# An antibody Fv against a winged helix-turn-helix regulator

The starting design is an antibody Fv whose heavy and light loops sit against a winged helix-turn-helix transcriptional regulator from unclassified Chloroflexota. All structures and binding outcomes here are computed, not measured.

Target: MKQLVLDNVAHRVWLGAEEILLTPREFAVLSYLIRYTGRLVTDTELLSVIWGSDDVIGDAALRTVIKRLRRKLGDDPKHPRYITTVWGHGYRFERQIE

Starting design: VH: QVQLKESGPGLVAPSQSLSITCTVSGFSLRSHEINWVRQPPEKGLEWLGMIFVEGDTDYNSALKSRLSITKDNSKSQVFLKMNSLQTDDTARYYCAMSSYQVDLQYWGQGTLVTVSA VL: NIMMTQSPSSLAVSAGEKVTMSCKSSQSVSERHIISLFLAWYQQKPGQSPKLLIYWGYNRASGVPDRFTGSGSGTDFTLTINSVQTEDLAVYYCHQSFNGQTFGGGTKLEIK

Numbering is sequential along each chain. Heavy Tyr100 lies among target Ser31, Tyr32, Arg35, Tyr36, Val49 and Ile50, a largely helical patch. Heavy Asp56 and Asp103 form salt bridges with target Arg39 and Arg35, respectively, while light CDR-L1 meets target Phe93 and the C-terminal tail. Each mutant is built on, and compared with, the best design so far, called the baseline.

## The helical patch and its surroundings

Mutant 1 modifies the binder through heavy Y100R and light H33F, and its predicted affinity falls. Arginine keeps target Tyr32 and Val49 and hydrogen-bonds to the latter's backbone, but gives up Ser31, Tyr36 and Ile50. Light position 33 remains peripheral. Reduced coverage of the patch is a plausible cause, though the substitutions are not separated.

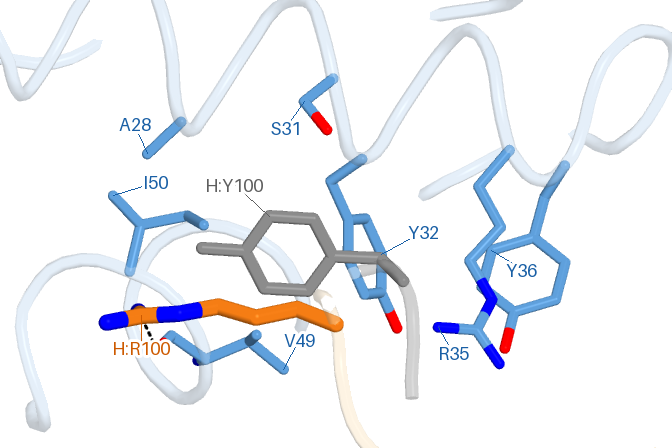
Heavy Y100R near target Tyr32 and Val49, with the old side chain gray, the new one orange and target residues blue. Only one of the repeated predictions is pictured each time, with dashes for its possible hydrogen bonds; the text counts only contacts that most of the models share.

For mutant 2, heavy Y100V, the prediction is a large decline from the baseline. No reliable binding geometry emerges. Valine is probably too short to span the surface that tyrosine covers.

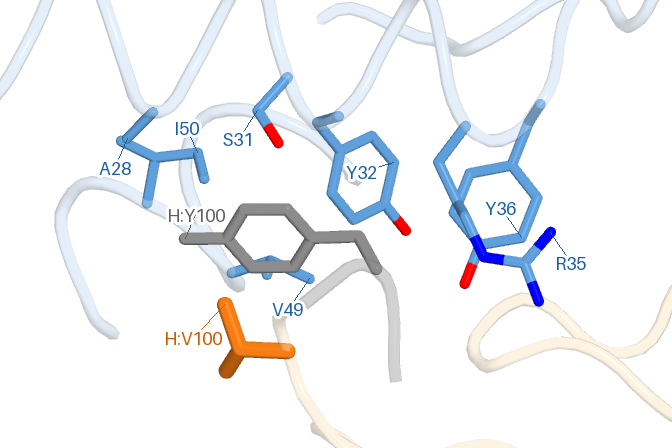
Heavy Y100V laid onto the earlier pose, near target Tyr32, Tyr36 and Val49.

Mutant 3, heavy D56F with light E31K, is likely to be very detrimental to binding. Its placement is uncertain, so new contacts cannot be read. Phenylalanine cannot keep the salt bridge to target Arg39, and lysine puts a positive charge where glutamate lay against target Arg95; either could matter.

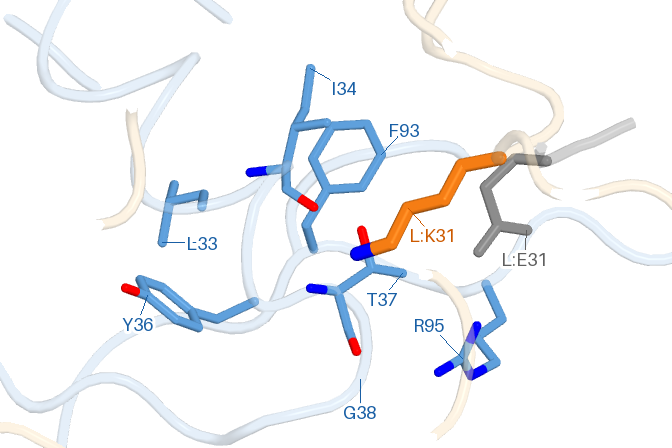
Light E31K laid onto the earlier pose, near target Phe93 and Arg95.

Consider mutant 4, light S97Y in CDR-L3: predicted affinity is raised. Serine only grazes target Arg35, whereas tyrosine rests against it, a pairing that suits an aromatic ring. Light Ile35 gains a backbone hydrogen bond with target Leu6, and heavy Arg30 one with target Ser48. These gains apparently outweigh the loss of the heavy Asp103 salt bridge and of heavy Tyr100's contact with target Tyr36. This mutant becomes the baseline.

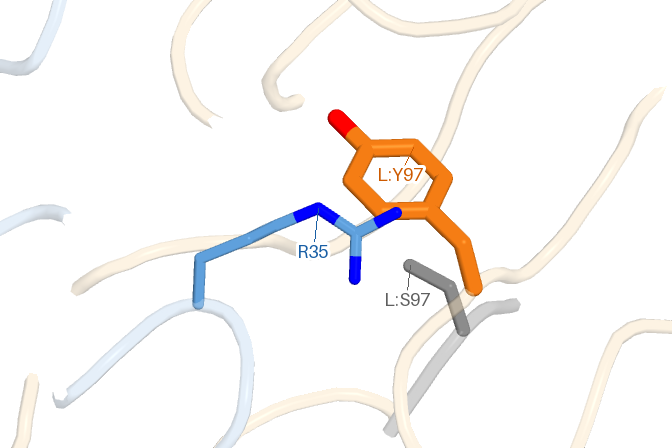
Light S97Y beside target Arg35.

Mutant 5 combines heavy V53P with the reversion light Y97S, and modelled binding deteriorates. Proline keeps valine's contacts with target Glu45 and Val49. Serine hydrogen-bonds to target Arg35 and the heavy Asp103 salt bridge returns, but the backbone bond to target Leu6 disappears. This fits a benefit from tyrosine, although proline may also contribute.

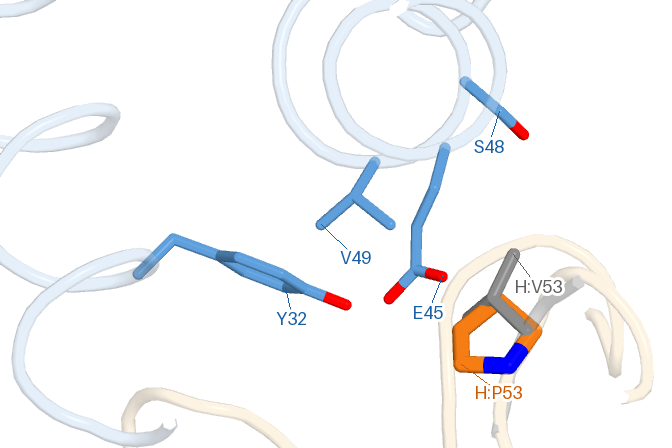
Heavy V53P beside target Glu45 and Val49.

Mutant 6 introduces heavy V53R and Y100H, and expected affinity falls. Arginine retains target Val49 and hydrogen-bonds to Ser48. Histidine touches target Tyr32 and Tyr36 but relinquishes the rest of the patch, including Val49 and Ile50, and the bond to Leu6 is again lost. The smaller, more polar ring may cover this surface poorly.

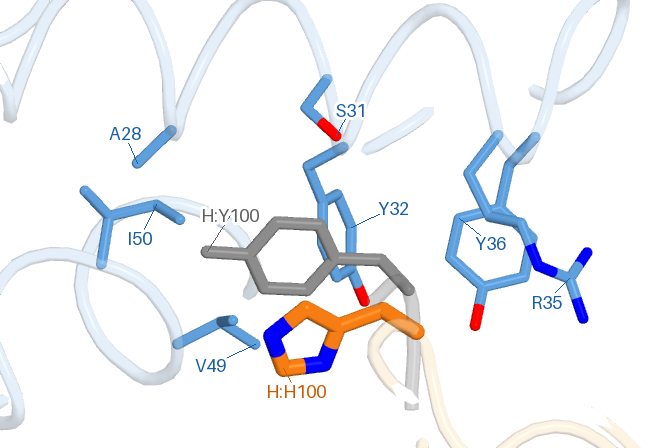
Heavy Y100H near target Tyr32, Tyr36 and Val49.

For mutant 7, heavy Y100L with light Y55V, the prediction is a steep decline. Leucine holds target Ala28, Tyr32, Val49 and Ile50 but not Ser31 or Arg35. Shortening light Tyr55, a framework residue, removes its contact with target Val9. Both substitutions remove an aromatic ring, and their effects cannot be apportioned.

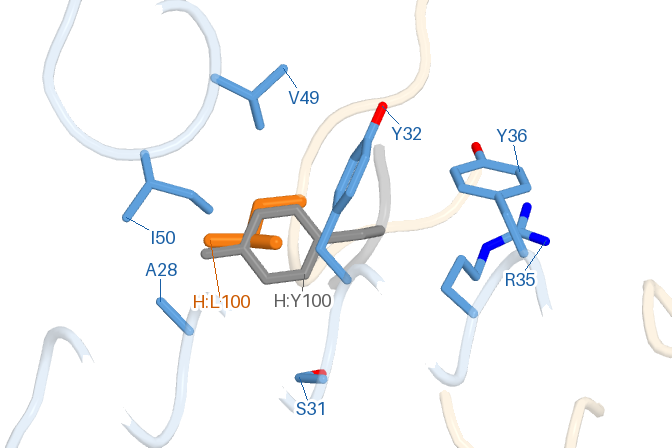
Heavy Y100L among target Ala28, Tyr32, Val49 and Ile50.

## The heavy-chain rim and the N-terminal strand

Mutant 8, heavy E54G with light H33Y, is likely to benefit binding. Glycine withdraws an acidic side chain from beside target Glu45, plausibly easing repulsion. Light Tyr33 only brushes target Leu4, whereas histidine touched Met1 and hydrogen-bonded to the backbones of Leu4 and Glu98, so its contacts do not explain the gain. Both substitutions enter the baseline.

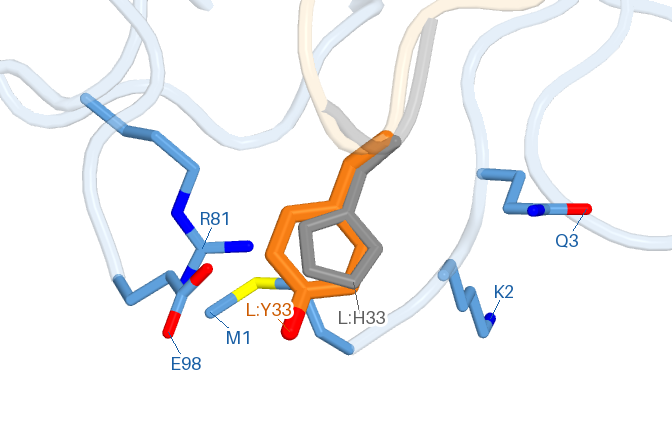
Light H33Y near target Met1, Gln3 and Glu98.

Consider mutant 9, heavy S31R with heavy S99A: predicted affinity is lowered. Arginine extends serine's marginal contact into a hydrogen bond to the target Val49 backbone and contact with Gly52. Alanine loses a faint contact with target Tyr36. These changes do not account for the decline.

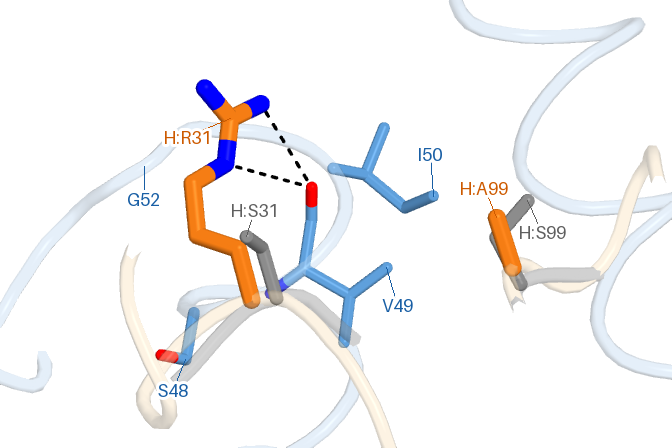
Heavy S31R and S99A, with target Ser48, Val49, Ile50 and Gly52.

Mutant 10 carries light E31S and L37P, and modelled binding improves. Serine forfeits glutamate's salt bridge with target Arg95, and neither new residue contacts the target consistently. However, light Arg32, Tyr33 and Ile35 gain contacts with target Gln3, Leu4 and Leu6, respectively. The pair may favor a CDR-L1 shape that fits along the target strand, perhaps through proline's restricted backbone. Both are carried forward.

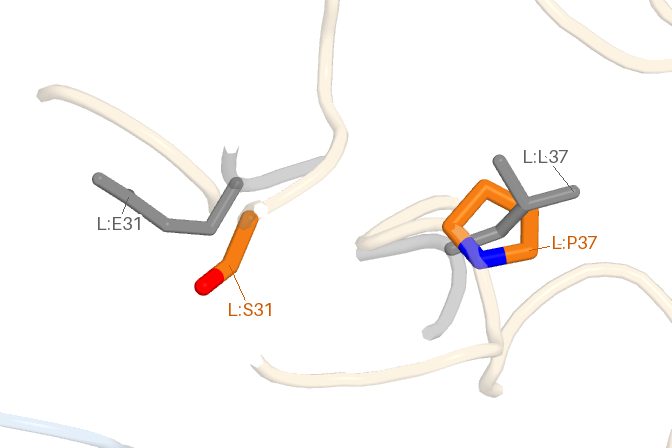
Light E31S and L37P, with the old binder laid onto the new pose and no target residue close enough to draw.

Mutant 11 modifies the loop through light S36D, and predicted affinity holds steady. Serine scarcely reaches target Asn8, while aspartate sits near the like charge of target Asp7. Any repulsion seems inconsequential here, and the baseline is retained.

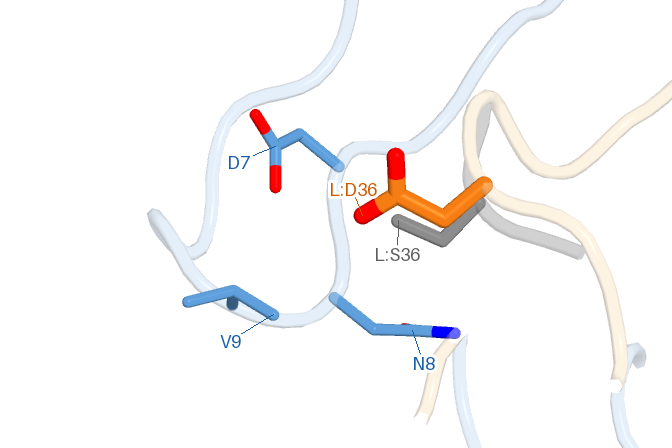
Light S36D near target Asp7, Asn8 and Val9.

For mutant 12, light I34P, the prediction is a large decline. Isoleucine nestles against the target's own Ile34, whereas proline merely skims target Gln3 and Val5. Light Tyr33 and Ile35 both lose their backbone hydrogen bonds with target Leu6. Proline probably distorts the strand pairing as well as removing a hydrophobic contact.

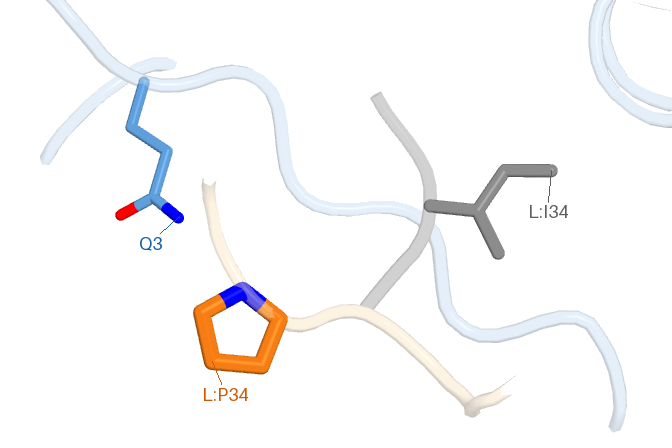
Light I34P near target Gln3, with the old binder laid onto the new pose.

Mutant 13, light Y33L, is likely to be neutral for binding. Like tyrosine in the present baseline, leucine contacts target Leu4, Ile34, Phe93 and Gln96 and keeps the backbone bond to Leu6, although light Ile35 loses some packing there. Hydrophobic bulk appears sufficient. Tyrosine stays.

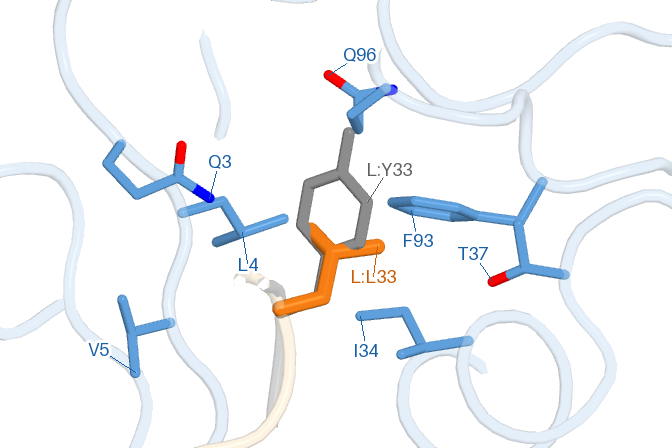
Light Y33L among target Leu4, Ile34, Phe93 and Gln96.

## CDR-H2, CDR-L1 and CDR-H3

Consider mutant 14, heavy D56F with light R32L: predicted affinity is greatly lowered. Leucine preserves arginine's backbone hydrogen bond to target Gln3. Phenylalanine contacts target Glu45 and bonds through its backbone to Ser48, but the Arg39 salt bridge is gone, and heavy Tyr100 loses target Ile50. Together with mutant 3, this suggests that the salt bridge matters, though D56F is never tested alone.

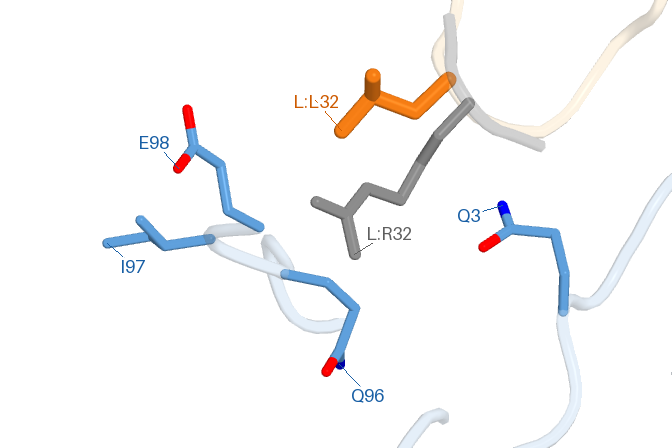
Light R32L near target Gln3, Gln96 and Glu98.

Mutant 15 pairs heavy Y100F with heavy Q101E, and modelled binding holds steady. Phenylalanine reproduces tyrosine's packing, suggesting that the hydroxyl is dispensable. Glutamate turns a marginal contact with target His11 into a hydrogen bond, without evident net benefit. Neither is adopted.

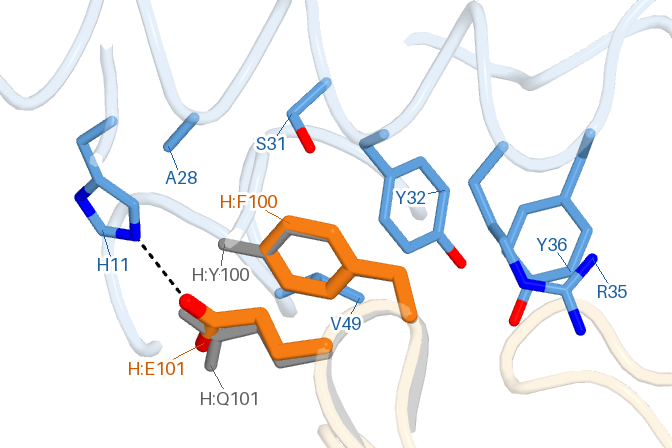
Heavy Y100F and Q101E, with target His11, Tyr32, Tyr36 and Val49.

## The whole interface

The best design is mutant 10, carrying heavy E54G and light E31S, H33Y, L37P and S97Y. It is predicted to bind far better than the starting design, with a confidently modelled interface.

Final design: VH: QVQLKESGPGLVAPSQSLSITCTVSGFSLRSHEINWVRQPPEKGLEWLGMIFVGGDTDYNSALKSRLSITKDNSKSQVFLKMNSLQTDDTARYYCAMSSYQVDLQYWGQGTLVTVSA VL: NIMMTQSPSSLAVSAGEKVTMSCKSSQSVSSRYIISPFLAWYQQKPGQSPKLLIYWGYNRASGVPDRFTGSGSGTDFTLTINSVQTEDLAVYYCHQYFNGQTFGGGTKLEIK

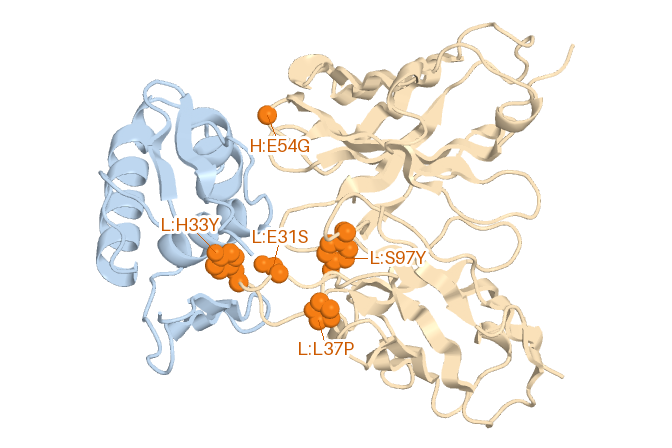
The final complex, with the target pale blue, the binder pale orange and side chains that differ from the start as orange spheres.

The predictions favor tyrosine or phenylalanine at heavy 100, spanning the patch around target Tyr32 and Val49. They also appear to favor aspartate at heavy 56 opposite target Arg39, supported by hydrophobic contacts from heavy Phe52 and Val53. Light 33 to 35 is best kept hydrophobic, with tyrosine or leucine at 33, isoleucine at 34 and a backbone free to pair with target Leu6. Tyrosine is favored over serine at light 97, although its contact with target Arg35 is not prominent in the final model. Light Ser31 with Pro37, and heavy Gly54 with light Tyr33, are supported only as pairs.

The predictions argue most directly against valine at heavy 100 and proline at light 34. Paired substitutions also caution against arginine, histidine or leucine at heavy 100, phenylalanine at heavy 56, and shortening light Tyr55.